# Mutating a minibinder against a Ruminococcus helix-turn-helix protein

The target was a helix-turn-helix domain-containing protein from Ruminococcus, possibly a single domain of it.

Target sequence: MGYRIKSRFIYGQIGQRLKQLRNQKGVSQKVVADYLGVDRSTYTNYEMGTSTMTYVTILMLARYFSVDFNTLLCYDLQTPN

Starting binder sequence: SLYRYNYAVLFPKARPGEKDKDPEDVDLDVEEDGDLVRLIIRHDGHIVRKTIPAKDAVNGVFPATTEDGEPVMVVIKREPLQ

Modelled complex:
Amino acid sequence: MGYRIKSRFIYGQIGQRLKQLRNQKGVSQKVVADYLGVDRSTYTNYEMGTSTMTYVTILMLARYFSVDFNTLLCYDLQTPN
Amino acid sequence: SLYRYNYAVLFPKARPGEKDKDPEDVDLDVEEDGDLVRLIIRHDGHIVRKTIPAKDAVNGVFPATTEDGEPVMVVIKREPLQ
């Protein structure tokens, strides 16, 4: 079978970064949701890590927050050792 | 293995029946073979098979293709078990 791994960890980290970036930009969740064309509750779930995202959605967010796509996906990229 | 692997498979657009799902546990087979790592990821009826250099399996984002031909992005984070 193999190892069972939780993708929720990855989405949780992305969501935490999205919340940080949104707070730095000083906008509400609804503003970002409107940019994405989704309901505010959907965007809230992205920040909470309780909903999956397509990589097109992540590209739009990276553009909106003016950050690198790879950095947004792998915000905590520092390798131990 | 001395590591825990965390990953996500990101599809380009929502597929019918796949919008706004909770992230789920998925099956990942990781085979370490010297300088190579072979990944087999099963997620929601999709299978991704990829062989990458072990140095790239630490933290990264890389393109892959499902067995039915759909382009995806795979995110991997490796963390020590301790």
């Amino acid at each position: 079978m193999g190892y069972r791994i939780k993708s929720r960890f990855i989405y949780g980290q992305i969501g935490q970064r999205l919340k940080q970036l949104r707070n730095q930009k000083g906008v509400s969740q609804k503003v970002v949701a409107d940019y994405l064309g989704v309901d505010r509750s959907t965007y809230t779930n992205y920040e909470m890590g309780t909903s999956t995202m397509t990589y097109v959605t992540i590209l739009m967010l990276a553009r909106y927050f003016s950050v690198d796509f790879n950095t947004l996906l792998c915000y905590d990229l520092q390798t131990p050792n | 293995s001395l590591y825990r692997y965390n990953y996500a498979v990101l599809f380009p657009k929502a597929r019918p029946g796949e919008k706004d799902k909770d992230p789920e546990d998925v099956d990942l087979d990781v085979e370490e073979d010297g300088d190579l790592v072979r990944l087999i990821i099963r997620h929601d009826g999709h299978i991704v098979r990829k062989t990458i250099p072990a140095k790239d399996a630490v933290n990264g984002v890389f393109p892959a293709t499902t067995e039915d031909g759909e382009p995806v992005m795979v995110v991997i984070k490796r963390e020590p078990l301790q």

Every binding outcome here was computed from predicted structures, and nothing was measured.

## Trial 1: A to P at position 14

With A to P at position 14, the binder's predicted grip on the target neither tightened nor loosened. The alanine, in a loop, had only grazed target T54, whereas the proline ring rested against it. Binder E79 also gained contact with target F9. This extra packing apparently counted for little, and the starting design remained the parent sequence.

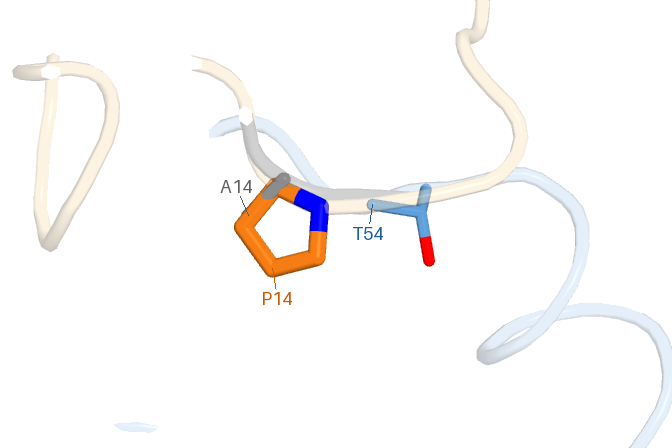
A to P at position 14 beside target T54, with the old side chain in gray, the new one in orange and the target in blue. In every panel, a dashed line is a polar contact in that particular model; the text counts only contacts that most of the models share.

## Trial 2: D to N at position 25

Compared with the parent sequence, D to N at position 25 came out better in the prediction. The loop aspartate had lain against target K6, while its neutral replacement kept no steady contact. Elsewhere, binder Y7 picked up target K6 and binder V61 reached target N70. The benefit may therefore have come from a resettling of the wider interface. The mutation was carried forward.

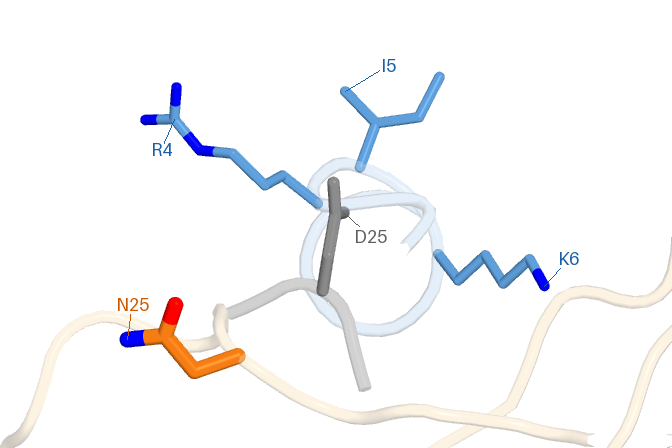
D to N at position 25, with target R4, I5 and K6.

## Trial 3: P to F at position 12

As I read the prediction, P to F at position 12 was a loss for binding. The loop proline had sat against target Y55, and the variant could not be placed on the target with confidence. Phenylalanine adds bulk and releases proline's restraint on the backbone, either of which could have disturbed the loop. Proline was retained.

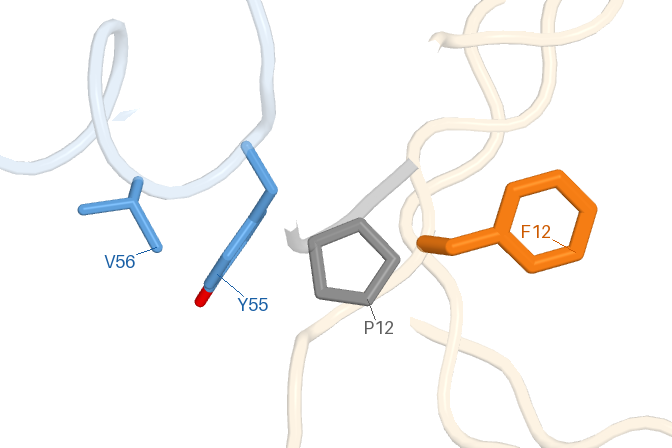
P to F at position 12, near target Y55 and V56.

## Trial 4: V to I at position 75

V to I at position 75 was tried, and modelled binding dropped. From the binder's sixth strand, valine had packed against target I10 and L73. The variant had no reliable pose, so its contacts were unknown. Isoleucine is just as nonpolar but one carbon larger, which suggested limited room at this site. The mutation was discarded.

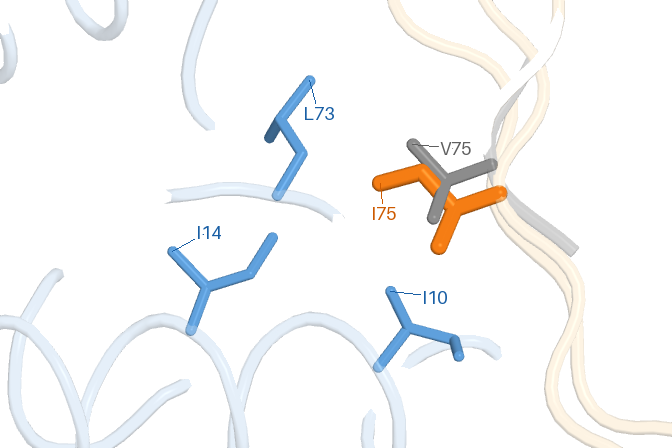
V to I at position 75, with target I10, I14 and L73.

## Trial 5: P to I at position 12 and P to W at position 23

The variant with P to I at position 12 and P to W at position 23 was predicted to perform worse than the parent sequence. Binder P12 had touched target Y55, and binder P23 had nestled among target S7, R8, Y11 and T50. No dependable complex emerged. Tryptophan may have overfilled that space, or the loops may have lost stiffness, but the effects could not be separated. Neither mutation was kept.

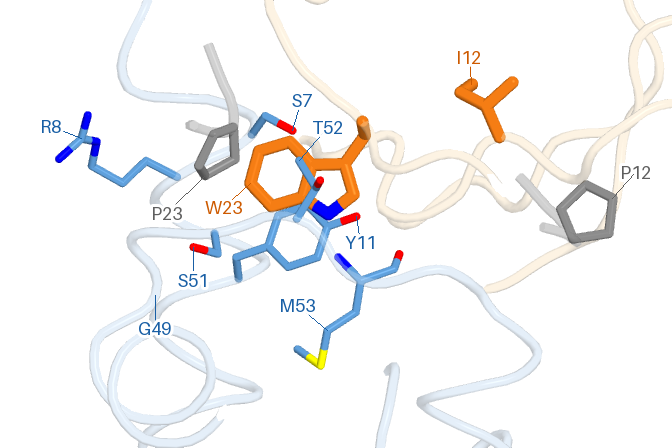
P to W at position 23 and P to I at position 12, laid onto the parent's pose, with target S7, R8, Y11, S51 and T52.

## Trial 6: D to G at position 27 and M to D at position 73

Introducing D to G at position 27 and M to D at position 73 brought a decline in predicted binding. Binder D27, in the second strand, had no stable partner, while M73, in the sixth, had leaned on target Y55. The variant's placement was uncertain. A carboxylate is a poor substitute for methionine against an aromatic ring, and glycine tends to destabilize strands, so either could have contributed. Both were dropped.

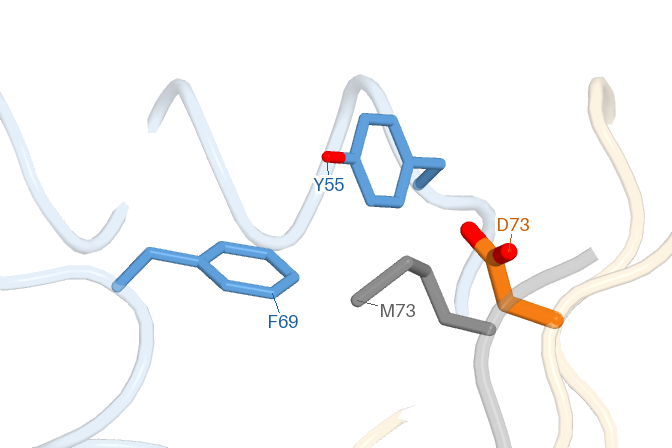
M to D at position 73, with target Y55 and F69.

## Trial 7: P to R at position 12

With P to R at position 12, the predicted grip loosened sharply. Proline had packed against target Y55, but the arginine variant gave no trustworthy arrangement to inspect. An aromatic and a charged replacement had now both fared worse, suggesting that the loop depended on proline's compact, rigid shape. The parent sequence stood.

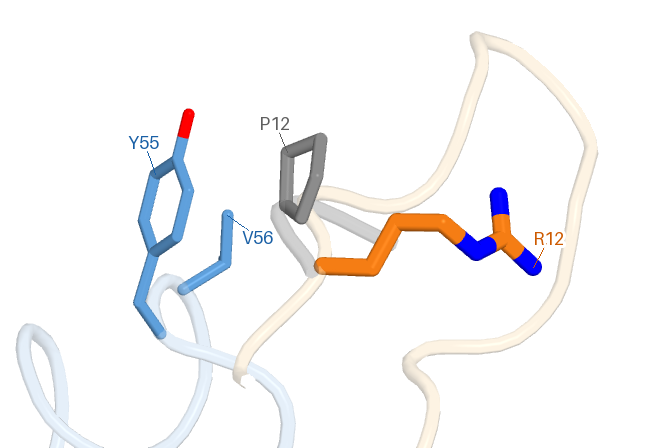
P to R at position 12, laid onto the parent's pose beside target Y55 and V56.

## Trial 8: N to T at position 6

Set against the parent sequence, N to T at position 6 was computed to be worse. The asparagine, in the first strand, had rested on target F9 and I10, and the variant's docking was unresolved. Threonine branches close to the backbone and reaches less far, so it may have fitted that surface poorly. It was not adopted.

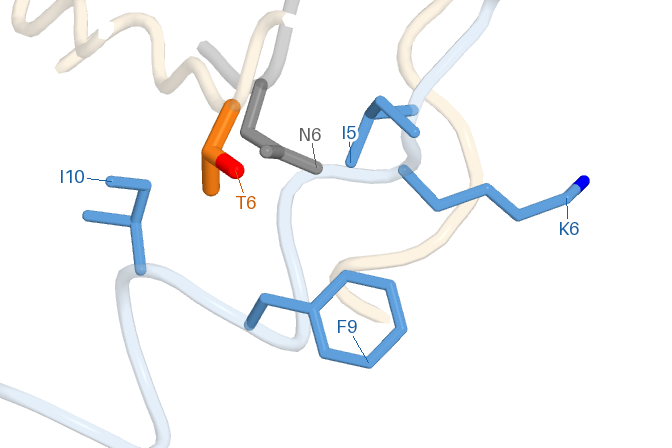
N to T at position 6, with target I5, K6, F9 and I10.

## Trial 9: Y to H at position 7 and E to Q at position 24

In my reading, Y to H at position 7 with E to Q at position 24 was a large loss for predicted binding. Binder Y7, in the first strand, had touched target K6 and shared a backbone hydrogen bond with target S7. The binder's loop residue E24 had formed a salt bridge with target R8. The variant could not be positioned reliably. Glutamine lacks the charge for that bridge and histidine offers less nonpolar surface, though neither change was isolated. Both were discarded.

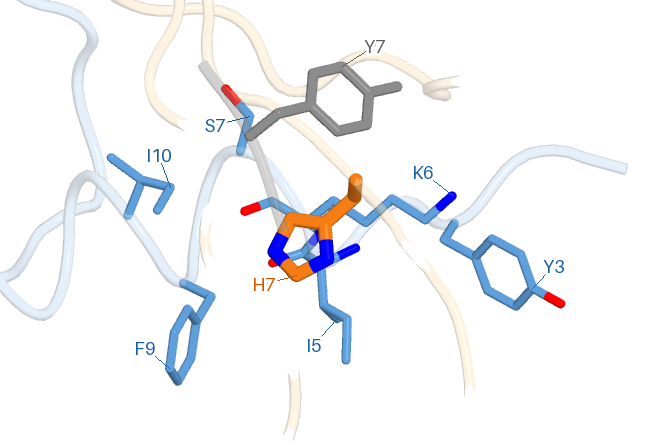
Y to H at position 7, laid onto the parent's pose, with target Y3, I5, K6, S7, F9 and I10.

## Trial 10: Y to L at position 7

Y to L at position 7 was tried, and modelled binding rose greatly. Leucine gave up tyrosine's contacts with target K6 and S7 and settled on target I5, a good aliphatic match. Binder Y5 now met target Y3, and backbone hydrogen bonds joined binder V26 to target I5 and binder P12 to target V56. Binder N59 lost a hydrogen bond to target C74, and binder V61 left target N70. The smaller side chain plausibly let the target's N-terminal strand pair more fully with the binder. This variant became the parent sequence.

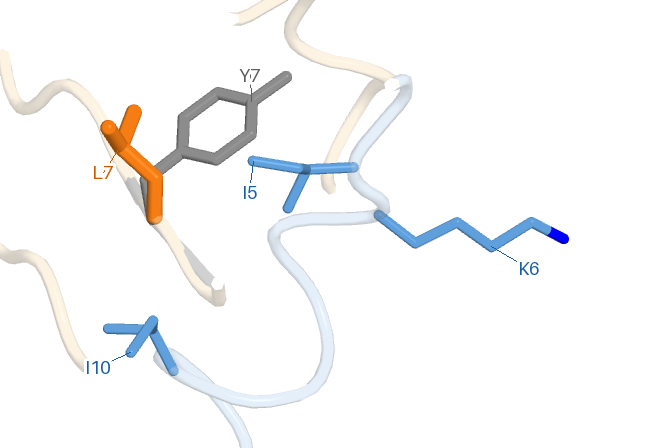
Y to L at position 7, with target I5, K6 and I10.

## Trial 11: N to D at position 25

The variant with N to D at position 25 was predicted to perform on par with the parent sequence. Asparagine had by now come to rest on target R4. Aspartate kept that contact and added salt bridges to target R4 and K6, while binder P12 lost its backbone bond to target V56. These changes may have offset each other, and salt bridges often yield little where water competes for the charges. Asparagine stayed.

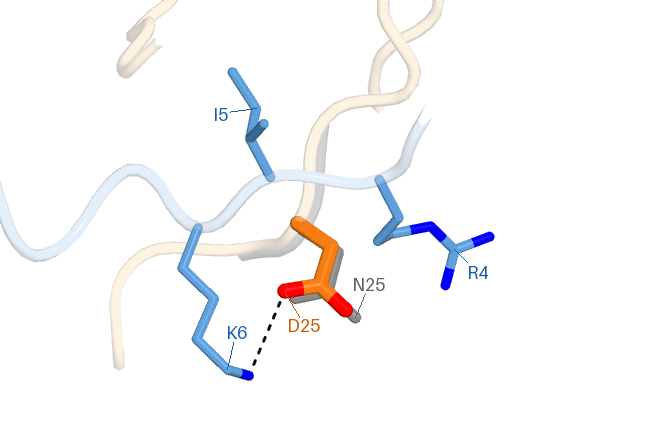
N to D at position 25, with target R4, I5 and K6.

## Trial 12: N to Q at position 6, F to P at position 11 and D to P at position 22

Introducing N to Q at position 6, F to P at position 11 and D to P at position 22 improved predicted binding. Glutamine kept the packing on target F9 and I10, and binder P11 kept the backbone bond to target Y55. Position 22 only skimmed the area around target T50 and T52, before and after. Binder L10 lost target Y11 and L73, and binder P12 lost its bond to target V56, so the contacts did not explain the gain. The prolines may have stiffened the loop, but no single mutation could be credited. All three were carried forward.

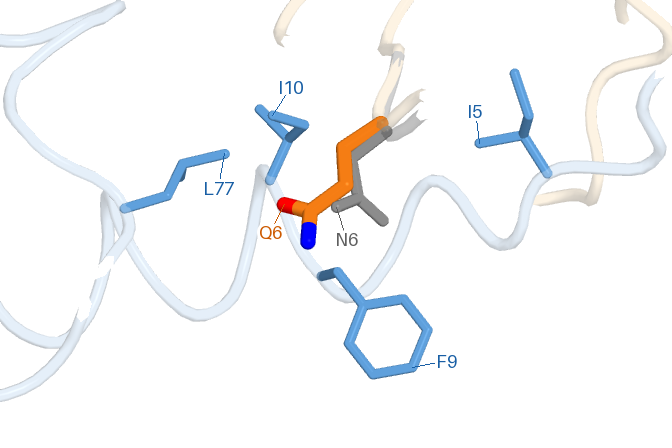
N to Q at position 6, with target I5, F9, I10 and L77.

## Trial 13: A to L at position 8

With A to L at position 8, the predicted grip tightened. From the first strand, alanine had reached only target I10, whereas leucine spanned I10 and Y11, probably covering more of that helix's nonpolar face. Binder P12 regained its backbone bond to target V56, binder D20 hydrogen-bonded to target N45, and binder N25 met target I5. In exchange, binder P12 left target Y55, and binder V61 left target L73 and C74. Leucine joined the parent sequence.

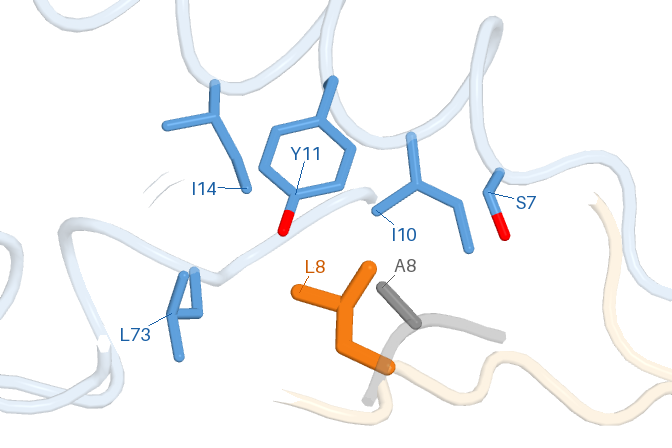
A to L at position 8, with target S7, I10, Y11, I14 and L73.

## Trial 14: D to P at position 27

Relative to the parent sequence, D to P at position 27 was computed to be far worse. The aspartate had formed a salt bridge with target R4, and the variant yielded no convincing pose. Proline removes both the charge and a backbone NH, and it may have distorted the binder's second strand where it paired with the target. Aspartate was retained.

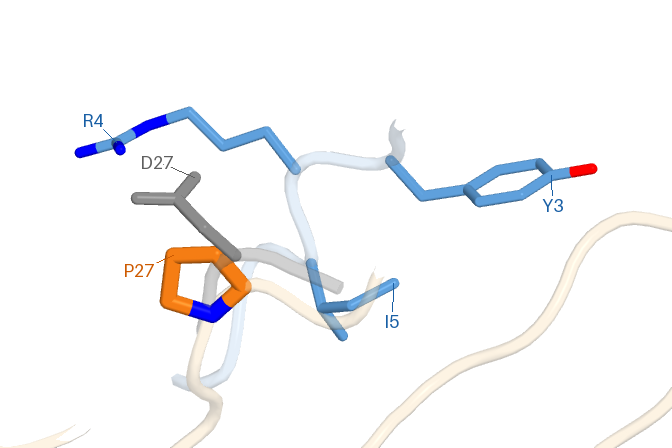
D to P at position 27, laid onto the parent's pose beside target Y3, R4 and I5.

## Trial 15: V to A at position 75

As I saw it, V to A at position 75 was a heavy loss for predicted binding. Valine had been lying against target F69 and L73, and the variant's binding mode was uncertain. Alanine probably left that hydrophobic patch underfilled. Together with the isoleucine result on an earlier parent, this suggested a narrow size preference. Valine stayed.

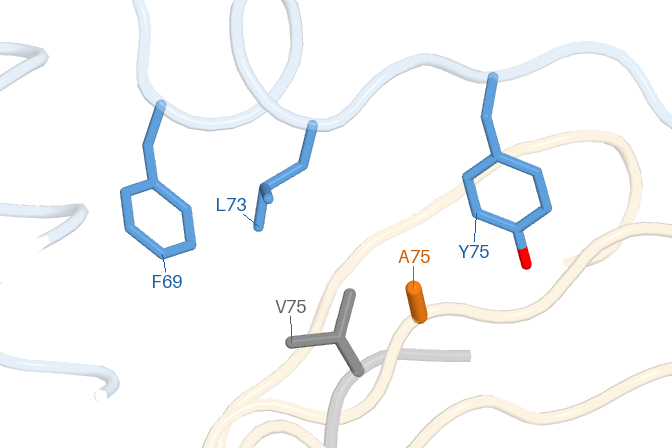
V to A at position 75, with target F69, L73 and Y75.

## Trial 16: K to V at position 13 and N to D at position 25

K to V at position 13 was tried with N to D at position 25, and modelled binding rose. The loop lysine had packed against target V56, while valine merely brushed target T54 and V56. Aspartate preserved asparagine's contact with target I5 and its hydrogen bond to the backbone of target S7, and added target K6. At the binder's N-terminus, S1 met target M1, Y3 hydrogen-bonded to target Y3, and R4 reached target Q78. Aspartate alone had made no difference in trial 11, but on another parent, so the credit remained unassigned. Both mutations were kept.

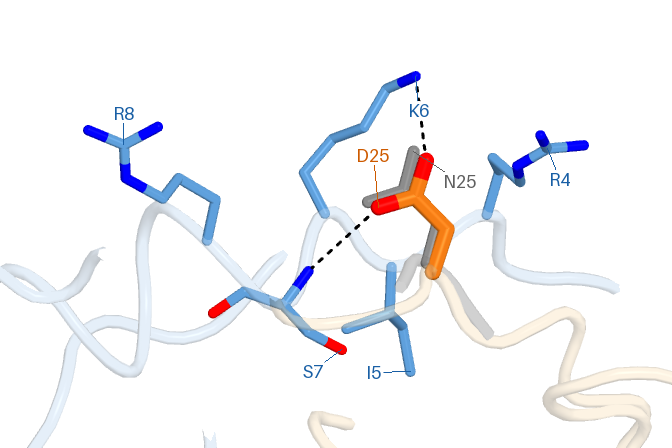
N to D at position 25, with target R4, I5, K6, S7 and R8.

## Trial 17: R to I at position 4, V to Y at position 26 and L to Y at position 81

The variant with R to I at position 4, V to Y at position 26 and L to Y at position 81 was predicted to perform far worse than the parent sequence. In the first strand, position 4 shifted from target L77, Q78 and T79 to target I5, which binder Q6 also reached. In the second strand, tyrosine traded valine's packing and backbone pairing with target I5 for a hydrogen bond to target R4. Loop position 81 lost target P80, and binder S1, Y3 and Y5 lost contacts with target M1 and Y3. A bulky ring at position 26 may have upset the strand pairing, though it was not tested alone. None was kept.

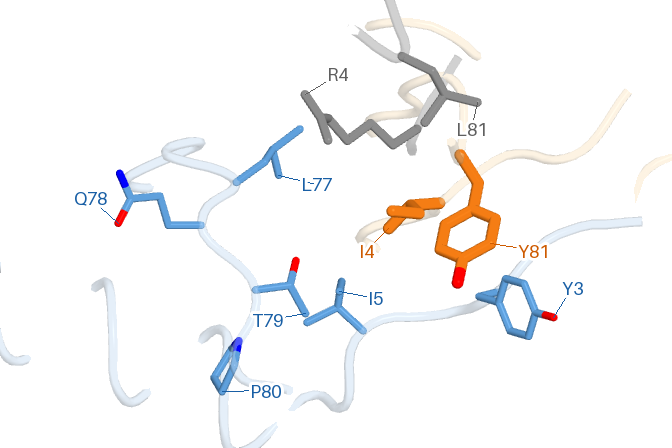
R to I at position 4 and L to Y at position 81, with target Y3, I5 and L77 to P80.

## Trial 18: R to S at position 78

Introducing R to S at position 78 produced no shift in predicted binding. Both side chains made only glancing contact with target L77 from the sixth strand, although binder Q6 gained target I5. Length and charge seemed to matter little at this peripheral site. The parent sequence was unchanged.

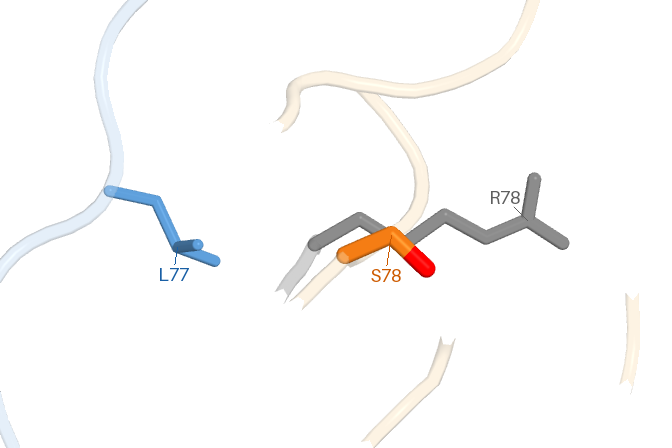
R to S at position 78, beside target L77.

## Trial 19: R to D at position 4

With R to D at position 4, the predicted grip neither tightened nor loosened. Arginine had stretched along target L77, Q78 and T79, whereas aspartate only grazed target Y3. Binder Q6 lost target D76 and Q78, and binder L81 lost target P80. These contacts with the target's C-terminal tail thus appeared dispensable. The mutation was not adopted.

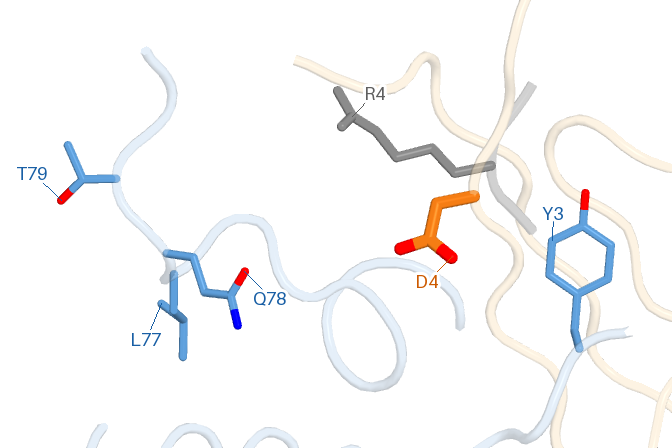
R to D at position 4, with target Y3, L77, Q78 and T79.

## The resulting design

The best design was the variant from trial 16, predicted to bind far better than the start and with a confidently modelled interface. It carried Q6, L7, L8, P11, V13 and P22, with position 25 back at its original aspartate.

Final sequence: SLYRYQLLVLPPVARPGEKDKPPEDVDLDVEEDGDLVRLIIRHDGHIVRKTIPAKDAVNGVFPATTEDGEPVMVVIKREPLQ

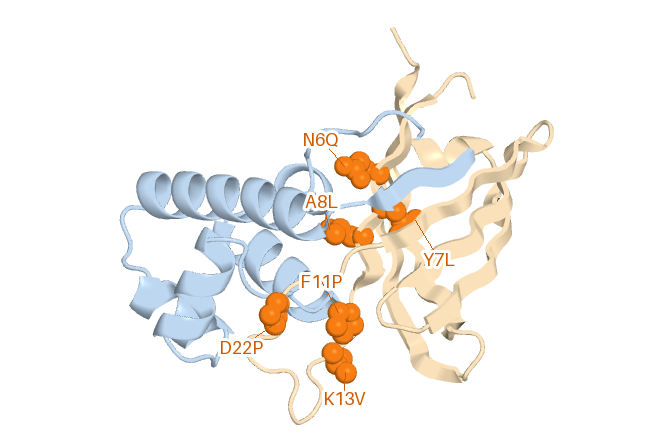
The final complex, with the target in pale blue, the binder in pale orange and the side chains that differ from the start as orange spheres.

## What the predictions favored

The predictions favored an intact strand at binder positions 26 to 30, paired by its backbone with target M1 to I5. Nonpolar V26, L28 and V30 covered target Y3 and I5, and acidic D27 faced target R4. Leucine was favored at binder position 8, against target I10 and Y11, and at position 7, where it gave a large gain although its contact with target I5 did not persist in the final model.

In the binder's long loop, P11 and P12 made backbone bonds to target Y55 and V56, K21 bonded to target T52, and compact P23 fitted among target S7, R8 and Y11. Nonpolar binder L10, V61 and M73 surrounded target Y55, and position 75 preferred a valine-sized side chain against target F69 and L73.

The predictions argued against phenylalanine or arginine at binder position 12, threonine at 6, proline at 27, and a larger or smaller residue at 75. Extra salt bridges at position 25 and changes of charge at 4 and 78 made little difference. Overall, they favored preserved backbone pairing and closely fitted nonpolar side chains.